The target is the DNA polymerase III chi subunit from Oleispira.

Target sequence: MTDIDFYILSAQEPQQRLDFACRLVEKAYRSRCKVYVHFDSEIQAKTFDELLWSYRDNSFIPHGLVASDALEDNCPVHIGFGDQQPPHFDVLLNLATEIPSTFARHKRLLEIVIQQDAVLTSTRLHYKFYKERGYPINNIDMRISD

Starting antibody Fv: VH: QVQLQQSGADLVRPGASVKLSCTASGFTITNSLMHWVKQRPEQGLEWIGRIYPASGKAKYAPKFQDKATLTADTSSNTAYLQLSSLTSEDTAVYYCGRSASISSWGQGTTLTVSS VL: DIVMTQSQKLMSTSVGDRVSITCKASQIVNLYLAWYQQKPGQSPKPLIYLASRRHTGVPDRFTGSGSGTDFTLTINNVQSDDLADYFCLQYNHDPLTFGAGTKLELK

The two are predicted to dock like this:
Amino acid sequence: MTDIDFYILSAQEPQQRLDFACRLVEKAYRSRCKVYVHFDSEIQAKTFDELLWSYRDNSFIPHGLVASDALEDNCPVHIGFGDQQPPHFDVLLNLATEIPSTFARHKRLLEIVIQQDAVLTSTRLHYKFYKERGYPINNIDMRISD
Amino acid sequence: QVQLQQSGADLVRPGASVKLSCTASGFTITNSLMHWVKQRPEQGLEWIGRIYPASGKAKYAPKFQDKATLTADTSSNTAYLQLSSLTSEDTAVYYCGRSASISSWGQGTTLTVSS
Amino acid sequence: DIVMTQSQKLMSTSVGDRVSITCKASQIVNLYLAWYQQKPGQSPKPLIYLASRRHTGVPDRFTGSGSGTDFTLTINNVQSDDLADYFCLQYNHDPLTFGAGTKLELK
Repeated sequence: MTDIDFYILSAQEPQQRLDFACRLVEKAYRSRCKVYVHFDSEIQAKTFDELLWSYRDNSFIPHGLVASDALEDNCPVHIGFGDQQPPHFDVLLNLATEIPSTFARHKRLLEIVIQQDAVLTSTRLHYKFYKERGYPINNIDMRISD
Repeated sequence: QVQLQQSGADLVRPGASVKLSCTASGFTITNSLMHWVKQRPEQGLEWIGRIYPASGKAKYAPKFQDKATLTADTSSNTAYLQLSSLTSEDTAVYYCGRSASISSWGQGTTLTVSS
Repeated sequence: DIVMTQSQKLMSTSVGDRVSITCKASQIVNLYLAWYQQKPGQSPKPLIYLASRRHTGVPDRFTGSGSGTDFTLTINNVQSDDLADYFCLQYNHDPLTFGAGTKLELK
């Protein structure tokens, strides 16, 4: 059953959510996990792809967009959107307003909450969805350490 | 260094078709979104559409859906904009651009449609 | 389609001034907002992406701010080289849409 982690940040700006997402991807990569990052749209996915290349000097995380529905396992991090099929199922980082239909195939699912109304609204709906289906949820409250 | 080199100025008659090119250097177009933008003095900047060359899939603004066709040739590292059934309203400067935020722009191609 | 409104078509300024150019979206575009500079006969030059991030080589005196629907490009210590057209782009929703531009000129 998919383990679900909610990272609850004190941050209020959407930029800070993307910055934290880059750090989560790096942490998972360094732990030898394959990571699939999910967005609502192609532009959002491509934006994160570009950000991940430049967010920290010397991070150098091999990554790319899902180019087709075909499985691809030569890259540890993939970024996708919409109804695209994830190429692997270790870690899903969900940054979309929708939960991907394939979410339950992943070993772990990560959600990032910031103190901004749009994100609070969507992530509360995600939390309710997982809780009603009986998934194990771990709340990681980062607001004390910030 | 990233560069986008566009085809030269063109003068065409109404009703014709034209194919504009945008050749990339310093990056491979399969690693990027490739955009096309129209600029007219009185109408400003209009997004025509984009193509993701790795998948060959394109997206268009509704007003350009029946006017424009975006293609890419990954072997020549070139993106194309084809415009059909040309009218005087198609007289403009056309730019190609790369990445999500359109972070690099070609030099522009002036298209003149005149009888 | 999302309408991007730059309410000022023309702004007059002096070298050394602080200028703020605004851009308002008709719907929420979150942080997916870019700013460009364009001089006559040239292609647009990228300044800002993700509402507040400067492109490489853009001087620190250019700052972007805002999120959601209301965005501002601020130019501190205006230089004569900054005299140009400035326009915003939202890239959160298809079709991508541009503001009509704000021309910055010397008094």

All structures and outcomes here come from prediction, and none has been measured.

The first candidate has phenylalanine in place of HC Tyr52 and serine in place of LC Arg53 (HC and LC are the binder's heavy and light chains, each numbered sequentially). The tyrosine rests on target Leu65, while the arginine touches target Gln15 and forms a salt bridge with Asp19. By the score, the result is far inferior to the incumbent, the starting design. No reliable binding pose emerges. Losing the charge pair is a plausible cause, though the missing tyrosine hydroxyl could also matter.

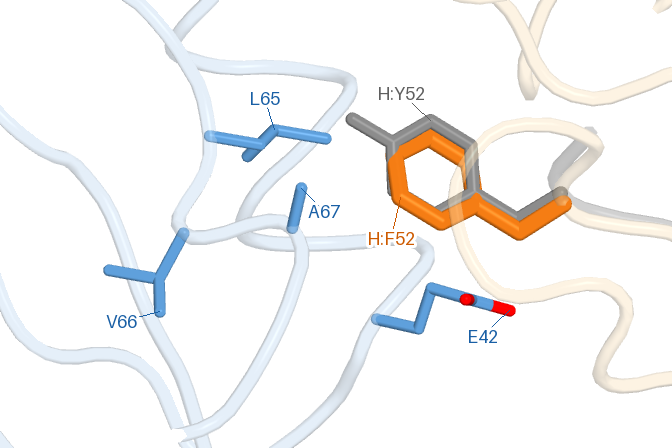
Phenylalanine in place of HC Tyr52, overlaid on the incumbent's pose near target Leu65, with the old side chain gray, the new one orange and the target blue. The close-ups each come from a single predicted structure, whose polar contacts are dashed; the description keeps to bonds found in a majority of the models.

Next come tyrosine in place of LC Leu31 and lysine in place of LC Tyr32. The leucine lies against target Pro14, Gln15 and Leu18, and the original tyrosine against target Gln44 and Thr47. This pair is far inferior by the score, and its placement is uncertain. A flexible, charged lysine may be a poor substitute for a ring lying on a helix.

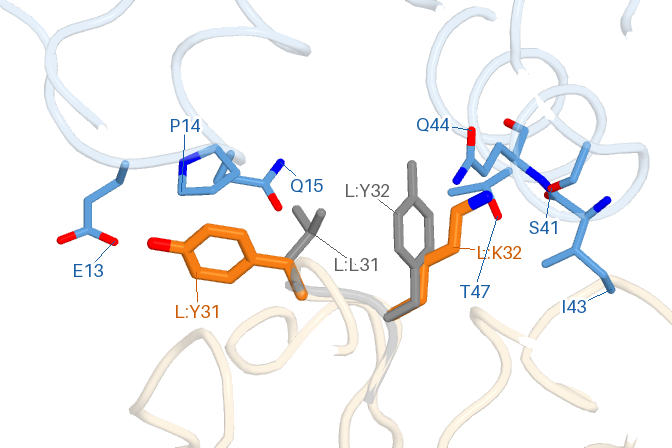
LC Tyr31 and Lys32, overlaid on the incumbent's pose near target Pro14, Gln15, Gln44 and Thr47.

Isoleucine in place of HC Tyr52 and phenylalanine in place of LC Leu50 change the residues touching target Leu65 and Thr47, respectively. The score puts this candidate far below the incumbent. Without a trustworthy pose, one can only suspect that both side chains have an awkward shape despite being hydrophobic.

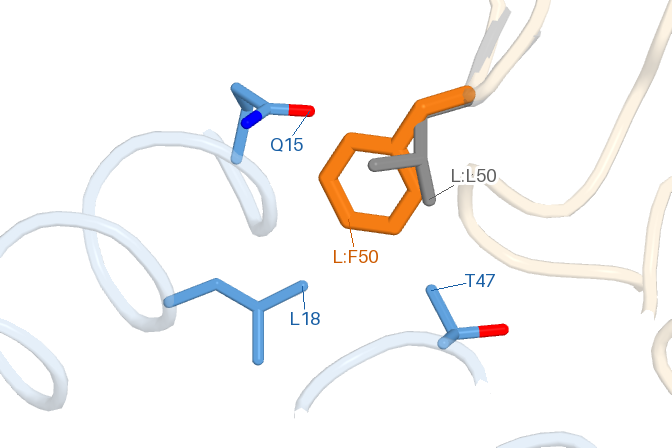
Phenylalanine in place of LC Leu50, superimposed on the incumbent beside target Gln15, Leu18 and Thr47.

Another candidate combines tryptophan in place of HC Tyr52, aspartate in place of HC Ser99 and valine in place of HC Ala100. The tyrosine contacts target Leu65, and the serine grazes target Glu50. The alanine sits against target Lys46 and Thr47, with a backbone hydrogen bond to Glu50. The combination is far inferior by the score and cannot be placed reliably. Aspartate might repel target Glu50, or the larger side chains might crowd the interface.

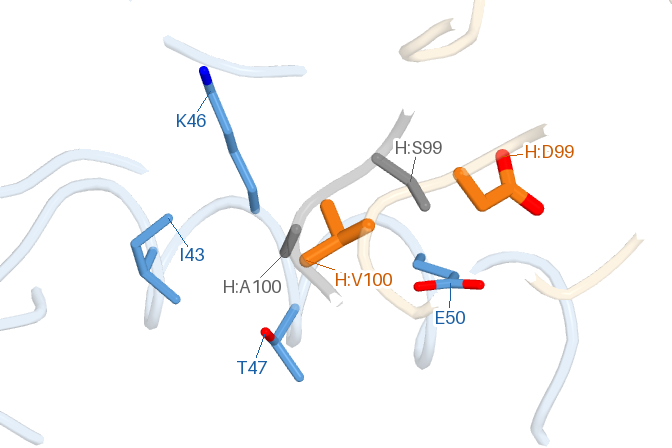
The HC Asp99 and Val100 mutations beside target Lys46, Thr47 and Glu50.

On the light chain, phenylalanine in place of LC Leu31 comes with tyrosine in place of LC Leu50 and leucine in place of LC Asn92. The original leucines touch the target's Pro14 patch and Thr47, respectively, and the asparagine hydrogen-bonds to target Gln44. By the score this is far inferior. The pose is unresolved, but leucine cannot make asparagine's side-chain hydrogen bonds, which may contribute.

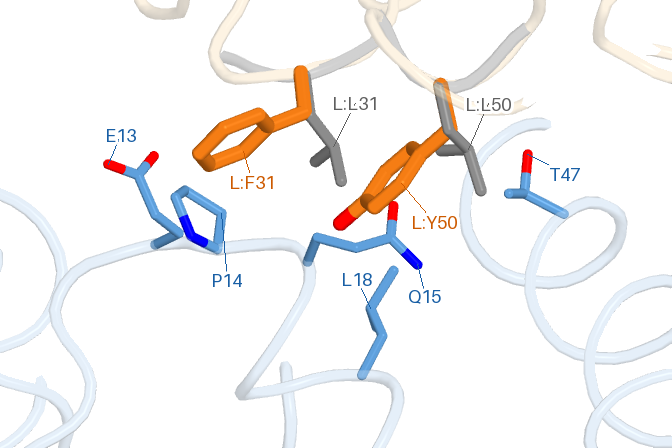
LC Phe31 and Tyr50, overlaid on the incumbent's pose near target Pro14, Gln15, Leu18 and Thr47.

Arginine in place of HC Tyr52 is paired with serine in place of LC Asn30, whose contact is target Pro14. The candidate is inferior by the score. Arginine keeps the tyrosine's contact with target Leu65 and adds a hydrogen bond to the backbone of target Val66, while serine only brushes Pro14. The extra bond apparently does not make up for losing the ring, the proline contact, or both.

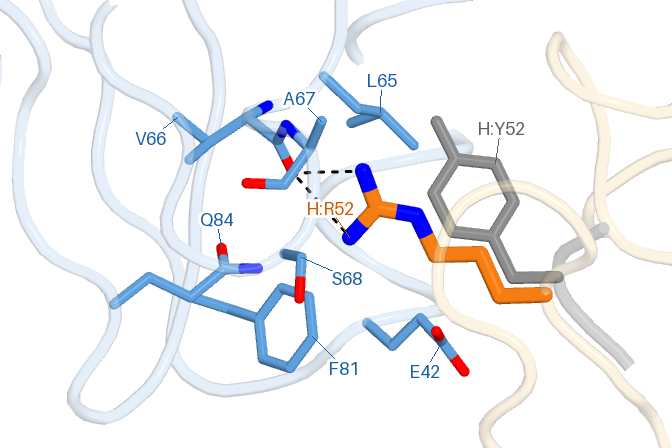
Arginine in place of HC Tyr52, near target Leu65, Val66 and Ala67.

The next mutations are threonine in place of HC Ser32, tyrosine in place of HC Leu33 and valine in place of HC Ser99. The serines skim target Lys46 and Glu50, respectively, and the leucine leans on target Glu42 and Lys46. This set proves far inferior by the score, with no dependable pose. The branched replacements for the serines could distort their loops, or the tyrosine could fit poorly.

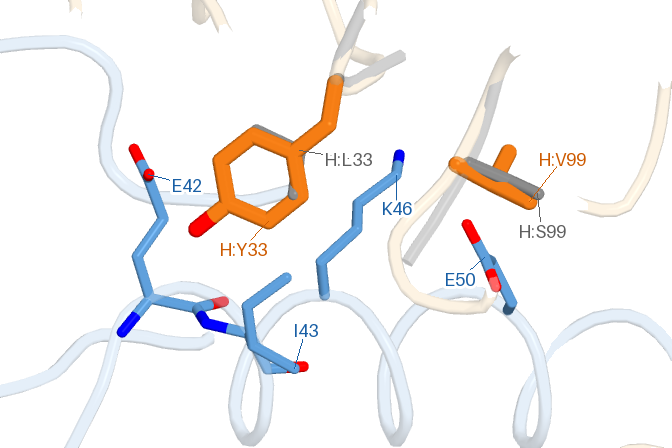
HC Tyr33 and Val99, superimposed on the incumbent beside target Glu42, Lys46 and Glu50.

Isoleucine in place of HC Arg50 accompanies serine in place of LC Tyr32 and threonine in place of LC Leu50. The arginine forms a salt bridge with target Glu42 and touches Ile43, and both light-chain residues meet target Thr47. The outcome is far inferior by the score. No convincing complex is predicted, probably because a charge pair and considerable packing surface disappear together.

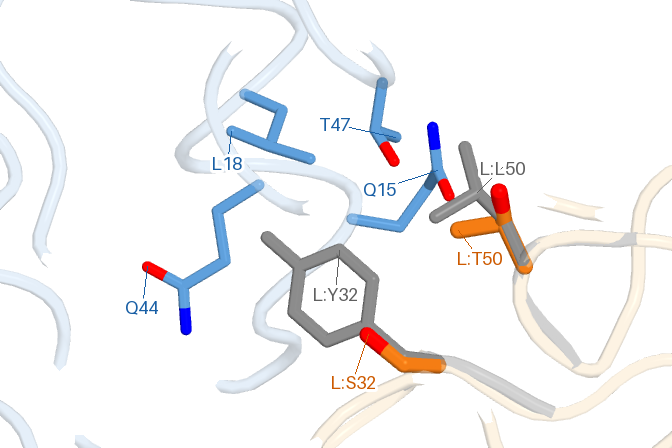
LC Ser32 and Thr50, overlaid on the incumbent's pose near target Gln44 and Thr47.

Phenylalanine in place of HC Ser99 and glutamine in place of LC Tyr32 alter a glancing contact with target Glu50 and the packing on target Gln44 and Thr47. The candidate is far inferior by the score and has no settled pose. Every replacement of LC Tyr32 so far fares badly, suggesting that its ring matters, although each comes with other mutations.

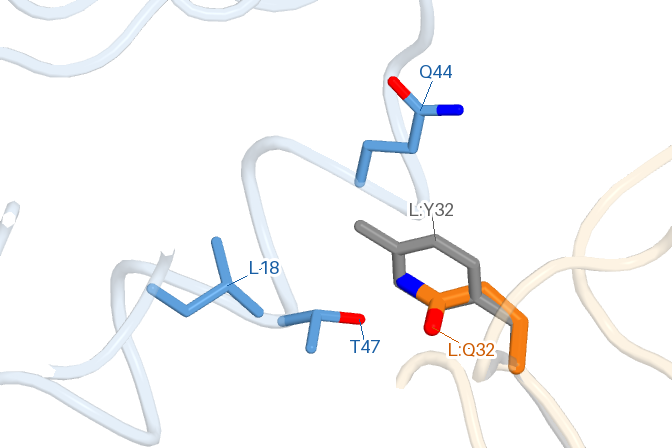
Glutamine in place of LC Tyr32, superimposed on the incumbent beside target Gln44 and Thr47.

Aspartate in place of HC Asn31 is now joined to tyrosine in place of LC Leu31. The asparagine's backbone hydrogen-bonds to target Lys46, and the leucine covers target Pro14, Gln15 and Leu18. By the score, the pair is inferior. The backbone bond survives, but tyrosine retains only the Pro14 contact. LC Asn30 also loses its packing on target Pro14, as does HC Leu33 on target Glu42, hinting that the binder shifts to accommodate the mutations.

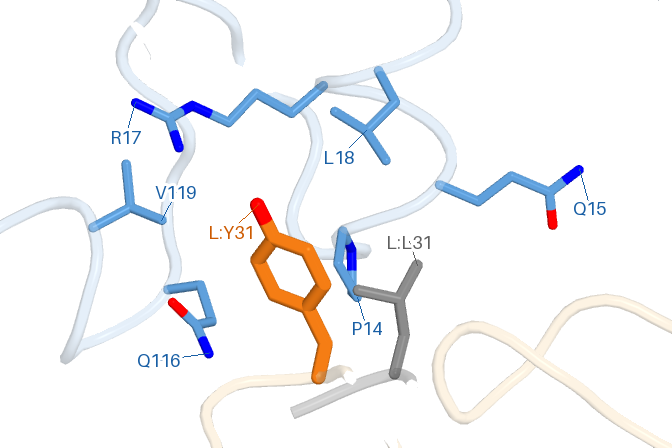
Tyrosine in place of LC Leu31, near target Pro14, Gln15 and Leu18.

Histidine in place of HC Tyr52 and proline in place of HC Ala100 affect the contacts with target Leu65 and with target Lys46, Thr47 and Glu50. This is far inferior by the score, and the binding geometry is uncertain. Proline lacks a backbone NH and restricts the loop, so it may disrupt the hydrogen bond to target Glu50.

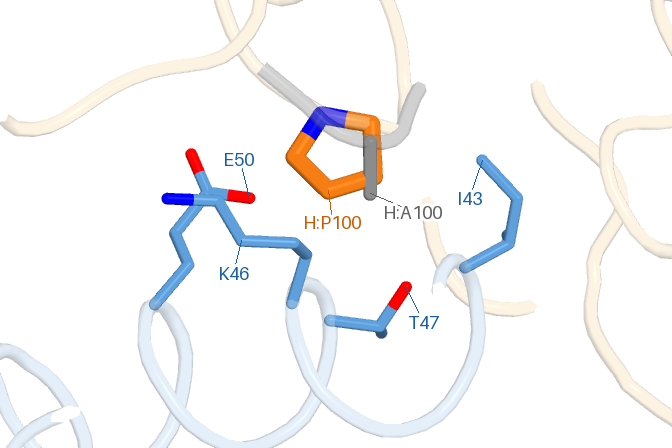
Proline in place of HC Ala100, beside target Lys46, Thr47 and Glu50.

Then comes phenylalanine in place of HC Leu33, with valine in place of LC Leu31. The first leucine touches target Glu42 and Lys46, the second target Pro14, Gln15 and Leu18. This candidate is superior by the score and becomes the incumbent, carrying both mutations forward. The phenylalanine keeps both contacts and adds target Ile43, while the shorter valine gives up Leu18. Broader hydrophobic packing by the ring seems the likelier benefit, but neither mutation is tested alone.

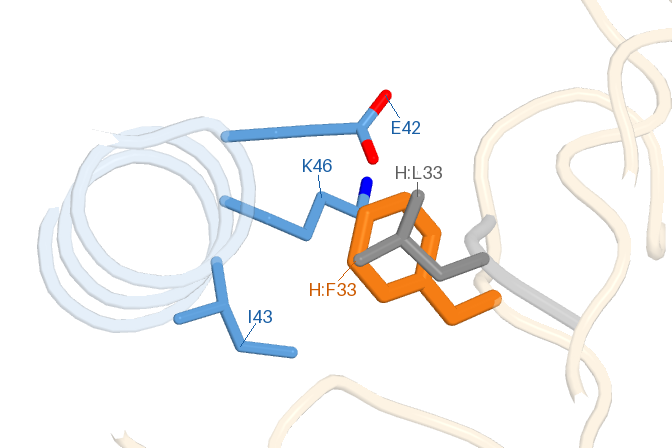
Phenylalanine in place of HC Leu33, beside target Glu42, Ile43 and Lys46.

From there, serine in place of HC Phe33 is combined with threonine in place of HC Ser55. The ring spans target Glu42, Ile43 and Lys46, while the original serine just reaches target Ala67. The score rates this far inferior to the new incumbent. It yields no reliable pose, plausibly because a small polar residue cannot cover that stretch of helix.

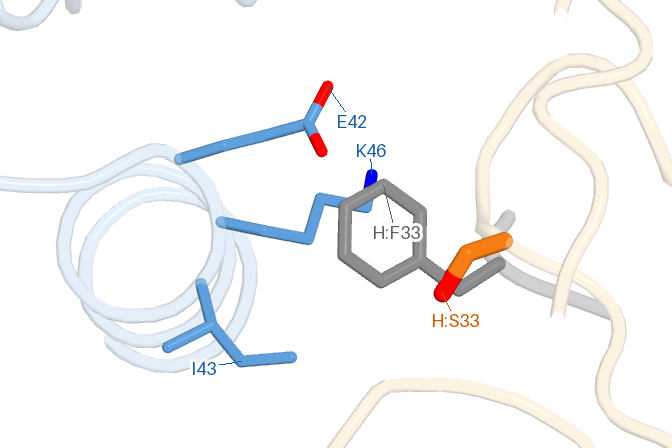
Serine in place of HC Phe33, overlaid on the incumbent's pose near target Glu42, Ile43 and Lys46.

A further candidate has asparagine in place of HC Ala100, proline in place of LC Leu50 and threonine in place of LC Arg53. In the incumbent, the alanine nestles against target Ile43, Lys46 and Thr47 and bonds to Glu50. The leucine touches target Leu18 and Thr47, with a backbone hydrogen bond to Gln15, and the arginine pairs with target Asp19. The result is far inferior by the score and cannot be positioned with confidence. Crowding, an altered backbone and the lost salt bridge are all possible causes.

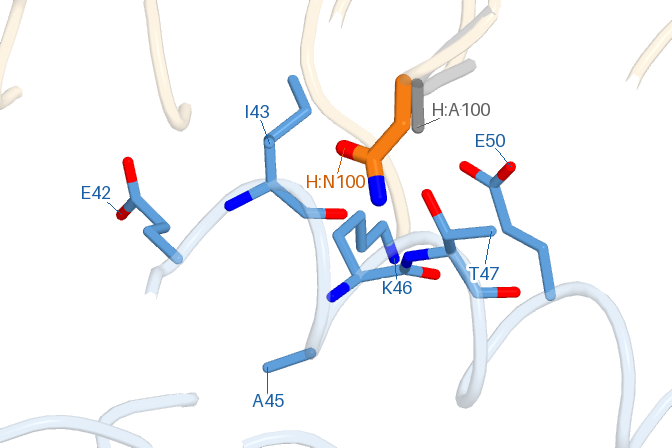
Asparagine in place of HC Ala100, superimposed on the incumbent beside target Ile43, Lys46, Thr47 and Glu50.

Glutamate in place of HC Lys57 comes with phenylalanine in place of LC Val31 and glutamate in place of LC Asp94. Of the old residues, only the valine has steady contacts, with target Pro14 and Gln15. By the score this candidate is superior, and all three mutations pass into the incumbent. Phenylalanine keeps those contacts and regains target Leu18, and LC Glu94 lies against target Ile43. Elsewhere, HC Ser55 settles onto target Ala67 and LC Leu50 onto target Leu51. Both new glutamates sit near target Glu42, so the added packing may outweigh some repulsion, though no single mutation can be credited.

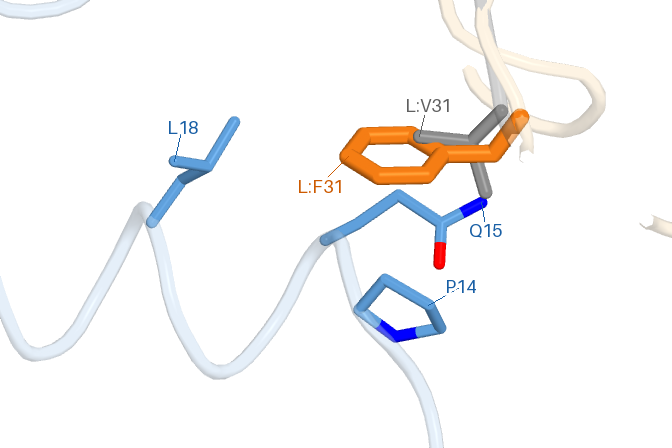
Phenylalanine in place of LC Val31, beside target Pro14, Gln15 and Leu18.

Next are tyrosine in place of HC Ser32, alanine in place of HC Ser55 and arginine in place of HC Lys59. The old residues respectively graze target Lys46, rest on target Ala67 and form a salt bridge with target Glu42. The candidate is far inferior by the score, leaving no dependable contacts to explain why. Arginine preserves the charge, so its different geometry or either serine replacement could be responsible.

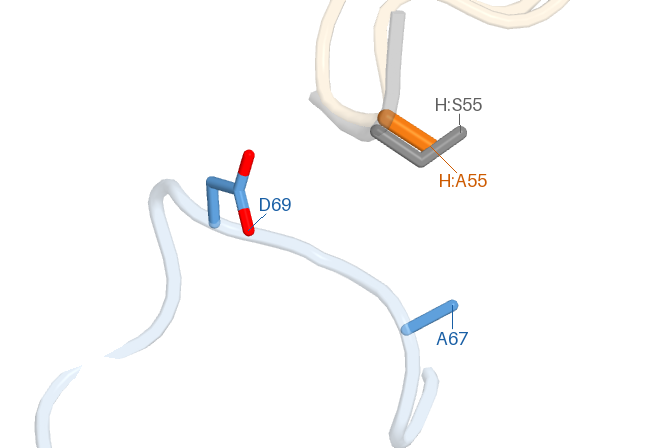
Alanine in place of HC Ser55, near target Ala67 and Asp69.

The best design overall carries HC Phe33, HC Glu57, LC Phe31 and LC Glu94. It is superior to the start by the score, and its interface is predicted with confidence.

Final sequence: VH: QVQLQQSGADLVRPGASVKLSCTASGFTITNSFMHWVKQRPEQGLEWIGRIYPASGEAKYAPKFQDKATLTADTSSNTAYLQLSSLTSEDTAVYYCGRSASISSWGQGTTLTVSS VL: DIVMTQSQKLMSTSVGDRVSITCKASQIVNFYLAWYQQKPGQSPKPLIYLASRRHTGVPDRFTGSGSGTDFTLTINNVQSDDLADYFCLQYNHEPLTFGAGTKLELK

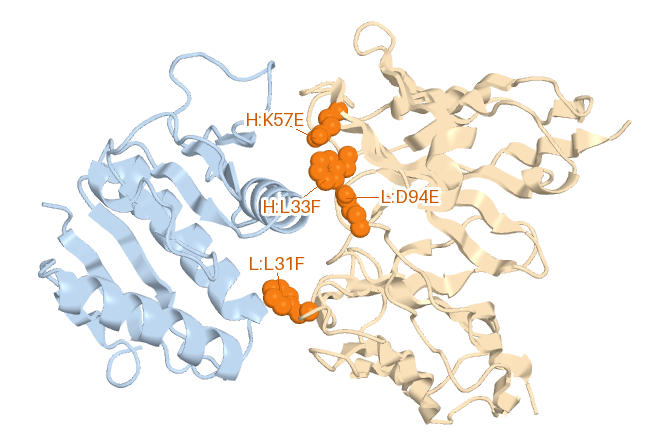
The final complex, with the target pale blue, the binder pale orange and the side chains that differ from the start as orange spheres.

For this target, the predictions favor hydrophobic coverage of two helical patches, with HC Phe33 against target Glu42 and Lys46, and LC Phe31 against target Pro14, Gln15 and Leu18. Tyrosine at either position appears only in inferior candidates. They also favor retaining the rings of HC Tyr52 on target Leu65 and LC Tyr32 on target Gln44 and Thr47, the aliphatic LC Leu50 on target Thr47 and Leu51, and a small HC Ala100 whose backbone bonds to target Glu50. Positive side chains complete the modelled interface: HC Arg50 and Lys59 pair with target Glu42, and LC Arg53 with target Asp19.

Since every candidate changes several residues, these preferences are inferences. The predictions argue against removing those salt bridges or rings, enlarging HC Ser32, Ser99 or Ala100, and putting proline where the binder's backbone hydrogen-bonds to the target.